# Substitutions in a minibinder against dephospho-CoA kinase

The binder covers a largely helical surface of bacterial dephospho-CoA kinase, where nonpolar side chains lie among charged ones, and reaches onto the neighbouring loops. It is a 79-residue minibinder with three helices. All structures and changes in binding described here are computed, not measured.

Target sequence: MSKLYVLGLTGSIGMGKTTTANMFRDAQIAVWDADAAVHELYTTHTDTIEKIAELAPIAVDGDGVNRDRLRNVLQADKSLFAKLEQIVHPAIRMHRDAFLTKCRELSLSLAVVDIPLLFETGADEWVDGVLVVSTSADNQRARVLKRGMDEKSFEMILFRQTPDAEKRARADFVIETNSLEHVRTEVHKLIEQLTKEH

Starting binder sequence: PEFDEEVIRRALQLVQTFLGLGKVDDLPVEQLRKKLREAVEMGVLIVRERSGKSYSEEEKEELREQLRKIFRDMFGEEL

Modelled complex:
């Protein structure tokens, strides 16, 4: 049985992380998305929803946990932060572990975990390697301006060059996202590399 | 530094992922800036609560700056 390689995927806004994650999915690689996992916990996972309802009943309705109301409750009663952490951190860990267990049961060689602020939250400590997606400042600018960000806001994004350089230096792999063909080629190369290693 | 690194890491995950303050797709720029300021403010509250310490105004500003640098990655807002 080959051992599962767990690849952490990260990158700043406008660097092409979503495009890259989708290329892994298109290549039939299992991808776990931390934001999607929380959405599922808050809308479908009865145990998590019931525990939050006991903690902050105003934050829960027929659609599950409402994040705006949850934030308002926490702002009004700061003693609830630790109690919320005791509910949600184990729940997200269990969700991730169930994903990884399923990958191992299927004898997969590679899984990708897409985690916001991967380095800043310490998630790099438990993955087998980290892939950072990066692009030129011009390409990043074009992508964020397409989202409706003005020129002044983009100038503040350029201030982030040091944090991106630090992420690239800490990464095990870097993919330049300058063109779709290049990204696809690099993704397939990385898949081949990581699925052939034992 | 003066701030427990593990407490900061947990606060970041709680603020961004579980409280939805880091989910910023398709927002107008002004709403995005407000949300990023709220994320820093909430992060300070969580770190203070988890540490159990009374921080000086200088220490609170140092923590805000640390959190701003982390969230600045989003859209470069001066917080």
């Amino acid at each position: 049985m080959s051992k599962l390689y767990v690849l952490g995927l990260t990158g700043s806004i406008g660097m092409g992380k979503t495009t890259t994650a989708n290329m892994f999915r298109d290549a039939q690689i299992a991808v776990w998305d931390a934001d999607a996992a929380v959405h599922e916990l808050y809308t479908t996972h009865t145990d998590t929803i019931e525990k939050i309802a006991e903690l902050a009943p105003i934050a829960v309705d027929g659609d599950g946990v409402n994040r705006d109301r949850l934030r308002n409750v926490l702002q009004a009663d700061k003693s609830l932060f630790a109690k919320l952490e005791q509910i949600v951190h184990p729940a997200i860990r269990m969700h991730r572990d169930a994903f990884l267990t399923k990958c191992r049961e299927l004898s997969l060689s590679l899984a990708v975990v897409d985690i916001p602020l991967l380095f800043e939250t310490g998630a790099d400590e438990w993955v087998d390697g980290v892939l950072v997606v990066s692009t030129s400042a011009d390409n990043q600018r074009a992508r964020v301006l397409k989202r409706g960000m003005d020129e002044k806001s983009f100038e503040m994004i350029l201030f982030r060059q040091t944090p991106d350089a630090e992420k690239r230096a800490r990464a095990d792999f870097v993919i330049e996202t300058n063109s779709l063909e290049h990204v696809r080629t690099e993704v397939h190369k990385l898949i081949e590399q990581l699925t052939k290693e034992h | 530094p003066e701030f427990d690194e593990e407490v900061i890491r947990r606060a970041l995950q709680l603020v961004q992922t579980f409280l939805g303050l880091g989910k910023v797709d398709d927002l107008p720029v002004e709403q995005l800036r407000k949300k990023l300021r709220e994320a820093v403010e909430m992060g300070v509250l969580i770190v203070r609560e988890r540490s159990g310490k009374s921080y000086s105004e200088e220490e609170k500003e140092e923590l805000r700056e640390q959190l701003r640098k982390i969230f600045r990655d989003m859209f470069g807002e001066e917080l």

Each trial makes one or two substitutions in the running best, which at first is the starting binder.

Trial 1. Q: What does R10L do to the strength of the complex? A: It is predicted to weaken it. R10, in the binder's first helix, only grazes target E85 and H89, yet the leucine variant has no reliably modelled position on the target. The positive charge may help near the acidic E85 even without close contact, and leucine cannot supply it. The starting binder remains the running best.

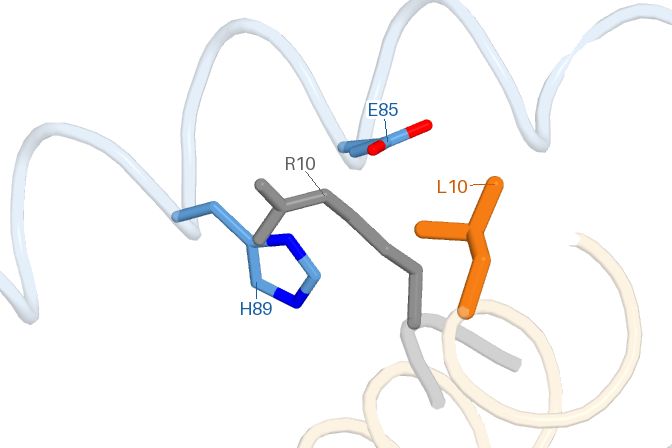
R10L beside target E85 and H89, with the old side chain gray, the new one orange and the target's residues blue. Only one of the repeated predictions is pictured each time, with dashes for its possible hydrogen bonds; the text goes by what most predictions agree on, which may be fewer bonds.

Trial 2. Q: Are L21Q and L45F likely to make the binder stickier toward the target? A: No, it is predicted to be less sticky. Binder L21 sits in a loop with no lasting target contact, while L45 in the second helix rests against target K78 and F81. The variant cannot be placed with confidence. A phenyl ring may crowd that patch, but either substitution could be responsible, and neither is kept.

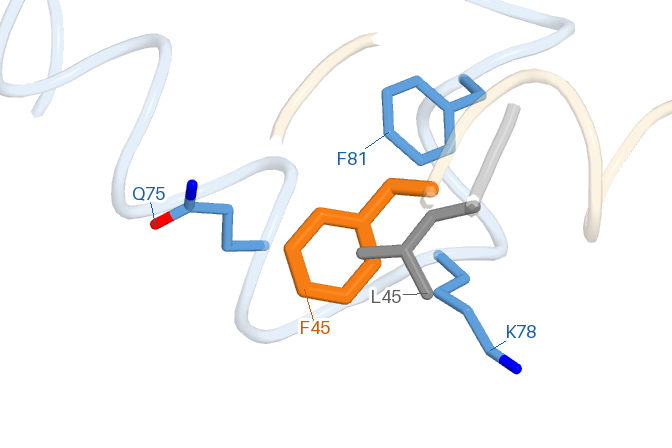
L45F with target Q75, K78 and F81.

Trial 3. Q: Could A11K with E49F boost the binder's affinity for the target? A: No, the pair is expected to reduce binding sharply. Binder A11 in the first helix has no regular partner on the target, and E49 in the second lies against target K78 and F81. No dependable binding arrangement emerges afterward. Lysine may disturb the binder's own packing, or removing an acid beside K78 may be costly. Both substitutions are dropped.

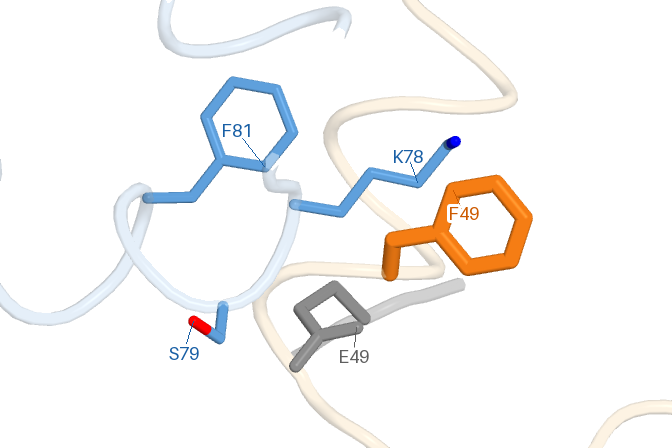
E49F with target K78, S79 and F81, the variant overlaid on the earlier design's pose.

Trial 4. Q: L12F with Q13M would impair recognition of the target. True? A: True, predicted recognition is impaired. In the binder's first helix, L12 leans on target E120, and Q13 on target H89 and T121. The substitutions add bulk and remove an amide beside these polar residues, which may suit them poorly. The variant's placement is too uncertain to show its contacts, and it is set aside.

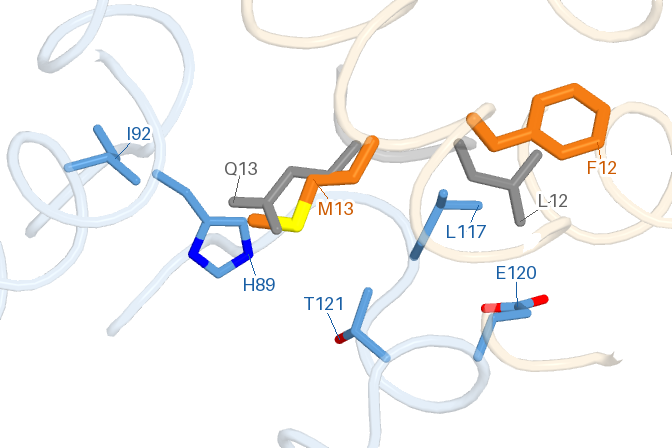
L12F and Q13M with target H89, I92, L117, E120 and T121.

Trial 5. Q: What does M74Q do to the strength of the complex? A: Nothing notable, by prediction. M74 in the binder's third helix just brushes target I13. Glutamine hydrogen-bonds to target K167 and the backbone of G11 and rests on L117, while its own backbone bonds to that of I13. Elsewhere, binder L14 and T17 gain contact with target H89, and L14 leaves target L84. The new hydrogen bonds may only repay the cost of taking polar groups out of water. The substitution is not kept.

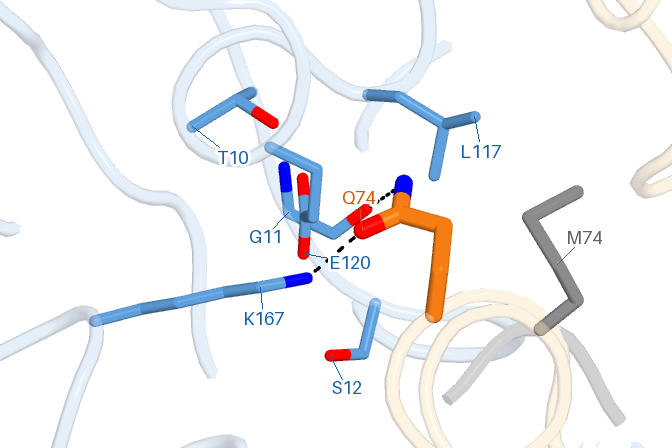
M74Q with target G11, L117, E120 and K167, the old binder overlaid on the new pose.

Trial 6. Q: Are R9Y and D73V likely to make the binder stickier? A: No, predicted binding is about unchanged. In the first helix, R9Y trades packing on target T121 and a salt bridge to E125 for packing on E120. In the third, D73V gives up its salt bridge and packing with target R160, meeting P163 and making a backbone hydrogen bond to S12. The binder shifts: its T17 reaches target A34, its D25 bonds to target T18, and its E38 loses a salt bridge to target R71. Gains and losses appear to cancel, and the starting binder stays.

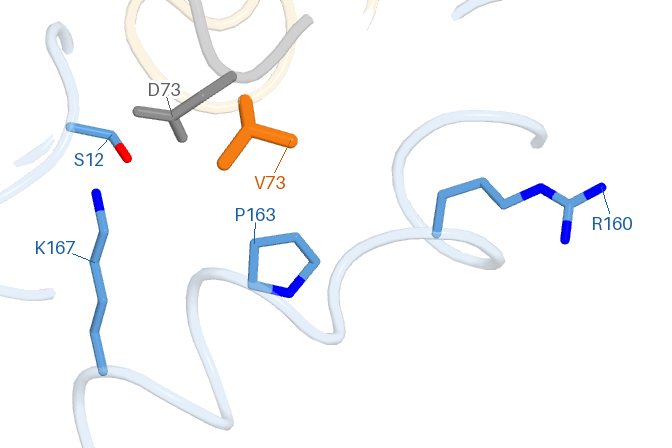
D73V with target S12, R160, P163 and K167.

Trial 7. Q: Could F18L with M74E boost the binder's affinity? A: Yes, a large boost is predicted. F18 in the binder's first helix only skims target Y42 and R67, whereas leucine settles against target L70, L74 and L84, a nonpolar cluster that plausibly suits its smaller, branched shape. Binder position 74 exchanges a faint touch on target I13 for a salt bridge to K167, plus packing on L117 and a hydrogen bond to its backbone, although the glutamate lies near the like-charged target E120. Binder K23 also gains a salt bridge to target D33, and binder D25 a hydrogen bond to target T18. Neither substitution can be credited alone, and both enter the new running best.

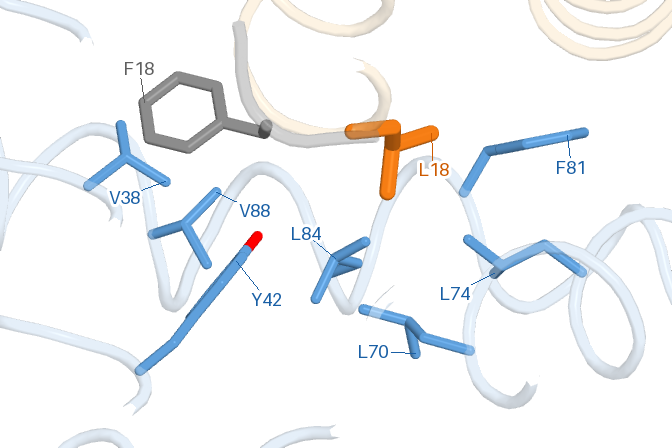
F18L with target Y42, L70, L74, F81 and L84.

Trial 8. Q: T17Q would impair recognition of the target. True? A: True, and the computed loss is large. T17 in the binder's first helix sits against target V88, and with glutamine there the binder has no trustworthy placement. Threonine is short and offers a methyl group to the valine, so a longer polar side chain probably fits badly. T17 is retained.

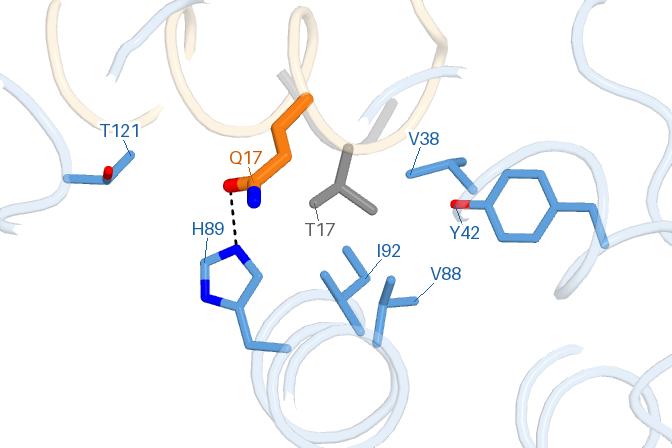
T17Q with target V38, Y42, V88 and H89.

Trial 9. Q: What do V24Y and M42D do to the strength of the complex? A: They weaken it greatly in the prediction. Binder loop residue V24 scarcely reaches target I13, but M42 in the second helix lies across target R71, Q75 and F81. The variant's contacts cannot be read reliably. Short, charged aspartate is a poor stand-in for methionine against an aromatic ring, though the bulky tyrosine may contribute too. Neither is carried forward.

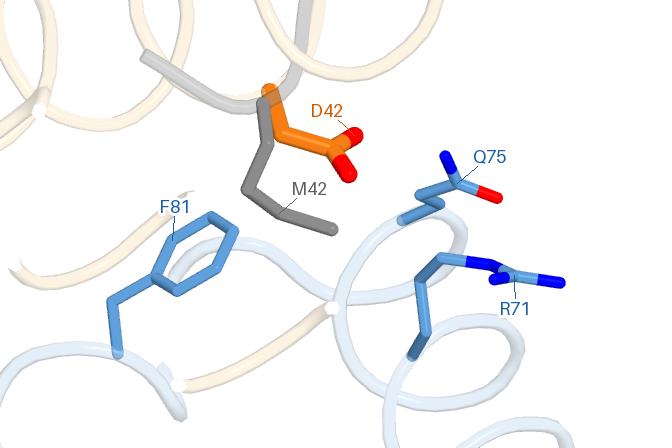
M42D with target R71, Q75 and F81, the variant overlaid on the earlier design's pose.

Trial 10. Q: Are L18W and I46F likely to make the binder stickier? A: No, it is expected to be less sticky. Tryptophan at binder position 18 keeps target L84 but loses L70 and L74. In the second helix, I46F keeps target F81 and adds E85, while binder M42 gains target L74. The large indole may fit the leucine cluster poorly, but the ring at 46 could also cost something. The running best is unchanged.

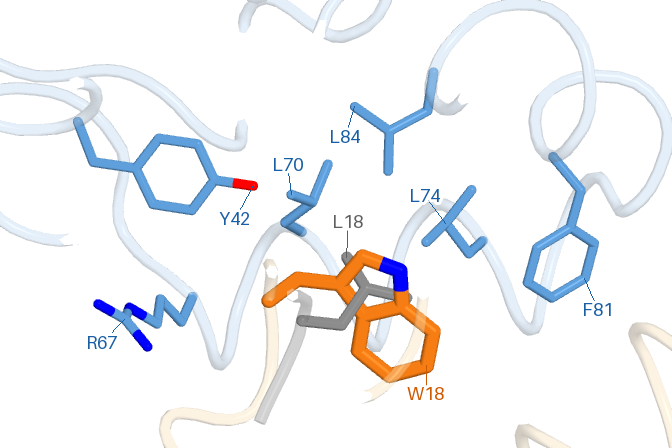
L18W with target Y42, R67, L70, L74 and L84.

Trial 11. Q: Could I46L boost the binder's affinity? A: No, it is predicted to reduce binding. Both side chains rest on target F81, so the contacts do not explain the result. The different branching may alter the fit. I46 stays.

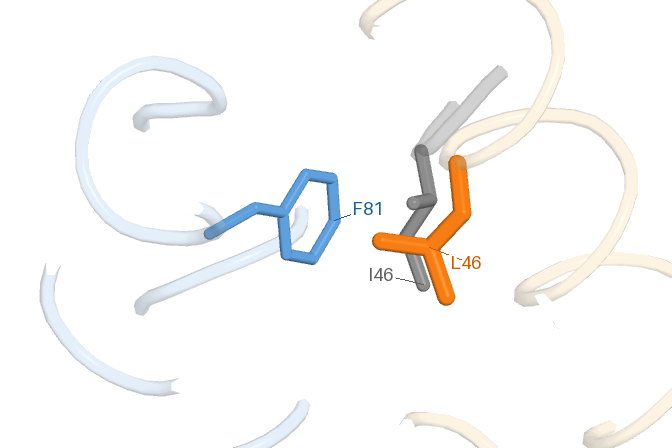
I46L with target F81.

Trial 12. Q: T17Q with R50N would impair recognition of the target. True? A: True, modelled recognition is severely impaired. Beforehand, binder T17 touches target V88, and R50 in the second helix forms a salt bridge with target E85. Afterward, no convincing arrangement is found. T17Q alone causes a large predicted loss in trial 8, so this result says little about R50N. Both are discarded.

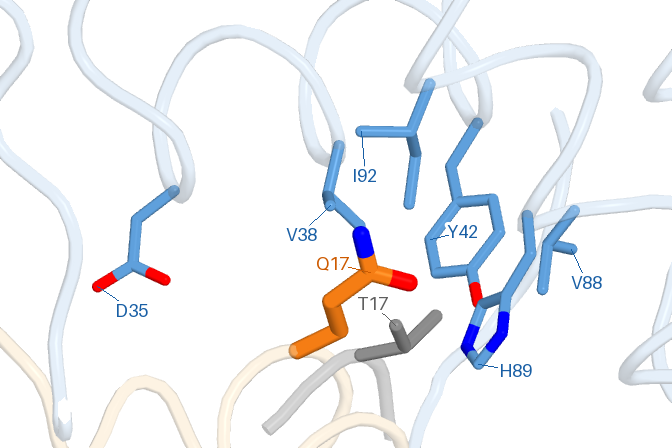
T17Q with target V38, Y42, V88 and H89, the variant overlaid on the earlier design's pose.

Trial 13. Q: What does R50F do to the strength of the complex? A: It is predicted to strengthen it greatly. Binder position 50 gives up the salt bridge with target E85 and instead lays a ring against F81, A82 and E85. Binder L18 adds packing and a backbone hydrogen bond with target R71, and binder D25 bonds to the backbone of target T18, while binder Q13 loses its bond to the backbone of target T121. Covering the nonpolar surface around F81 seems worth more than an ion pair that must compete with water. R50F joins the running best.

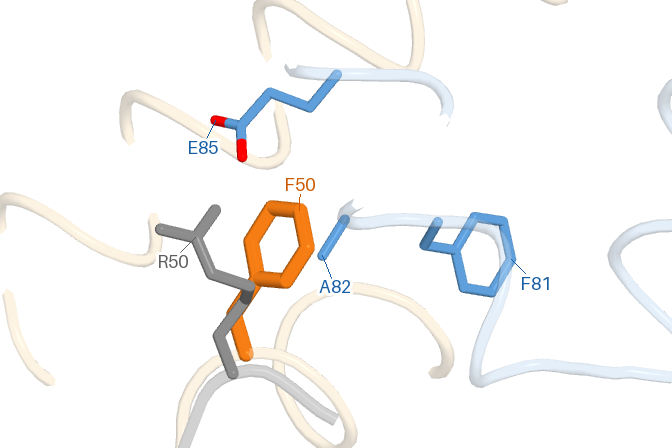
R50F with target F81, A82 and E85.

Trial 14. Q: Are E49Q and E74Q likely to make the binder stickier? A: No, it is computed to be less sticky. Binder Q49 still lies on target K78 and F81. Binder Q74, however, loses the salt bridge to target K167 and the bond to the L117 backbone, and only brushes I13, P116 and L117. Binder Q16 loses its bond to the target's P116 backbone, and binder R72 parts from the like-charged target R160. The contacts point toward position 74, but both charges are removed together. Both glutamates are retained.

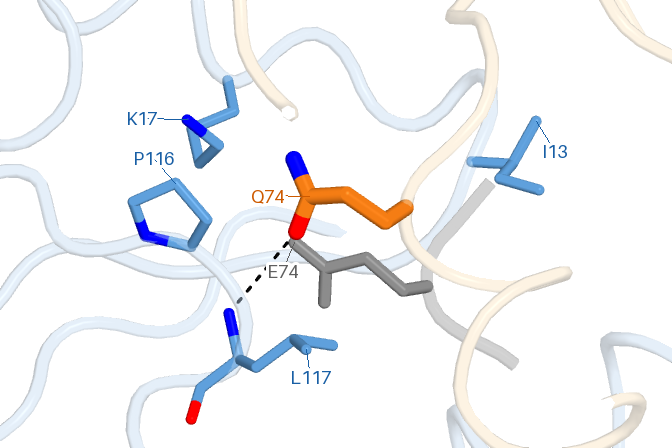
E74Q with target I13, K17, P116 and L117, the old binder overlaid on the new pose.

Trial 15. Q: Could D25Y with E49M boost the binder's affinity? A: No, predicted binding falls. Binder loop residue D25 sits against target T18 and hydrogen-bonds to its side chain and backbone, whereas tyrosine merely grazes target K17, T18 and R147. Binder M49 keeps target K78 but loses F81. Binder E38 also loses its salt bridge to target R71, and binder M42 its contact with target Q75. Either substitution could explain the decline, and neither is kept.

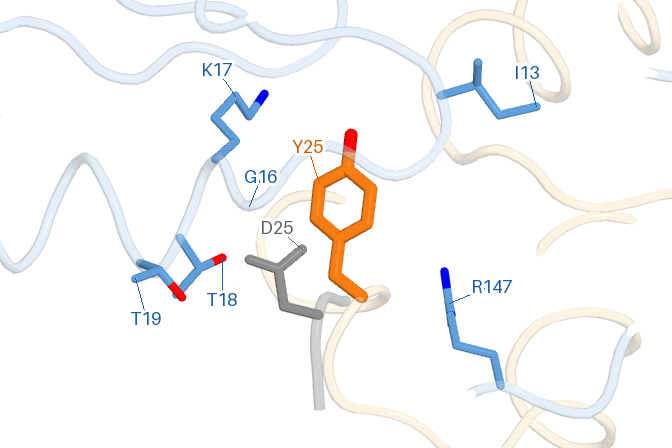
D25Y with target K17, T18, T19 and R147.

Trial 16. Q: E38Y with F75L would impair recognition of the target. True? A: True, a large impairment is predicted. E38 in the binder's second helix forms a salt bridge with target R71, while F75 in the third has only slight contact with target I13. The variant has no well-defined placement. Tyrosine cannot form that bridge, but trial 6 loses it without a net penalty, so altered packing within the binder may also matter. Both substitutions are dropped.

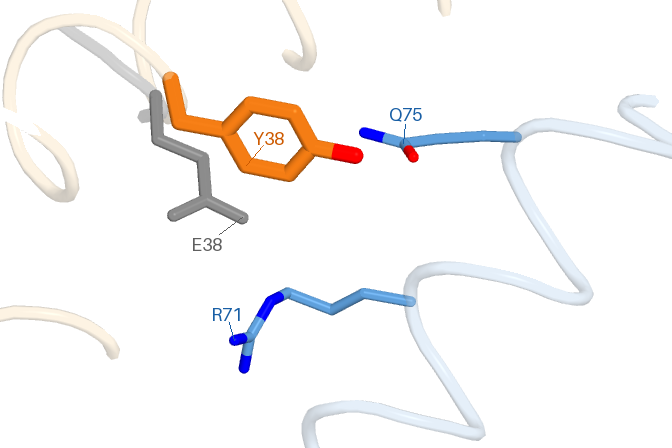
E38Y with target R71 and Q75, the variant overlaid on the earlier design's pose.

The best design overall comes from trial 13 and carries F18L, R50F and M74E. It is predicted to bind far better than the start, and its interface is modelled with confidence.

Final binder sequence: PEFDEEVIRRALQLVQTLLGLGKVDDLPVEQLRKKLREAVEMGVLIVREFSGKSYSEEEKEELREQLRKIFRDEFGEEL

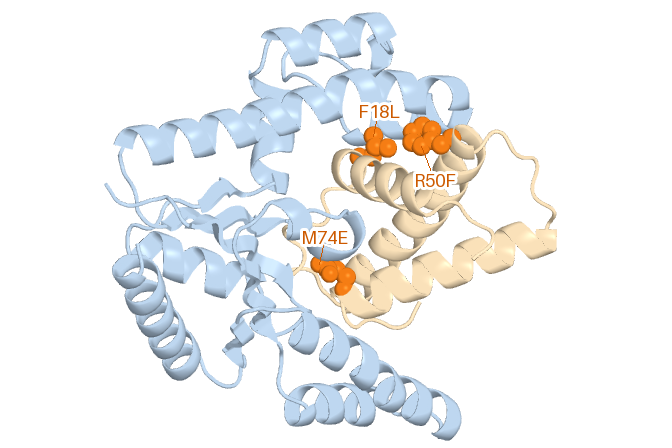
The whole final complex, with the target pale blue, the binder pale orange and the side chains from F18L, R50F and M74E as orange spheres.

The predictions favor a binder that covers the target's nonpolar patch around F81 with well-fitted hydrophobic side chains: binder L14, M42, L45, I46 and F50. Single substitutions support phenylalanine over arginine at 50, isoleucine over leucine at 46, and compact threonine over glutamine at 17, which faces target V38 and V88. Paired substitutions suggest leucine at binder position 18, against target L70, L74 and L84, and glutamate at 74, beside target K167 and L117. Further polar contacts link binder K23 to target D33, binder D25 to target T18, and binder E38 to target R71.

The predictions disfavor replacing binder R10 with leucine near target E85. With less certainty, because these substitutions come in pairs, they also argue against large aromatic rings at binder positions 18, 25 and 38, aspartate at 42, and removing the glutamate at 49.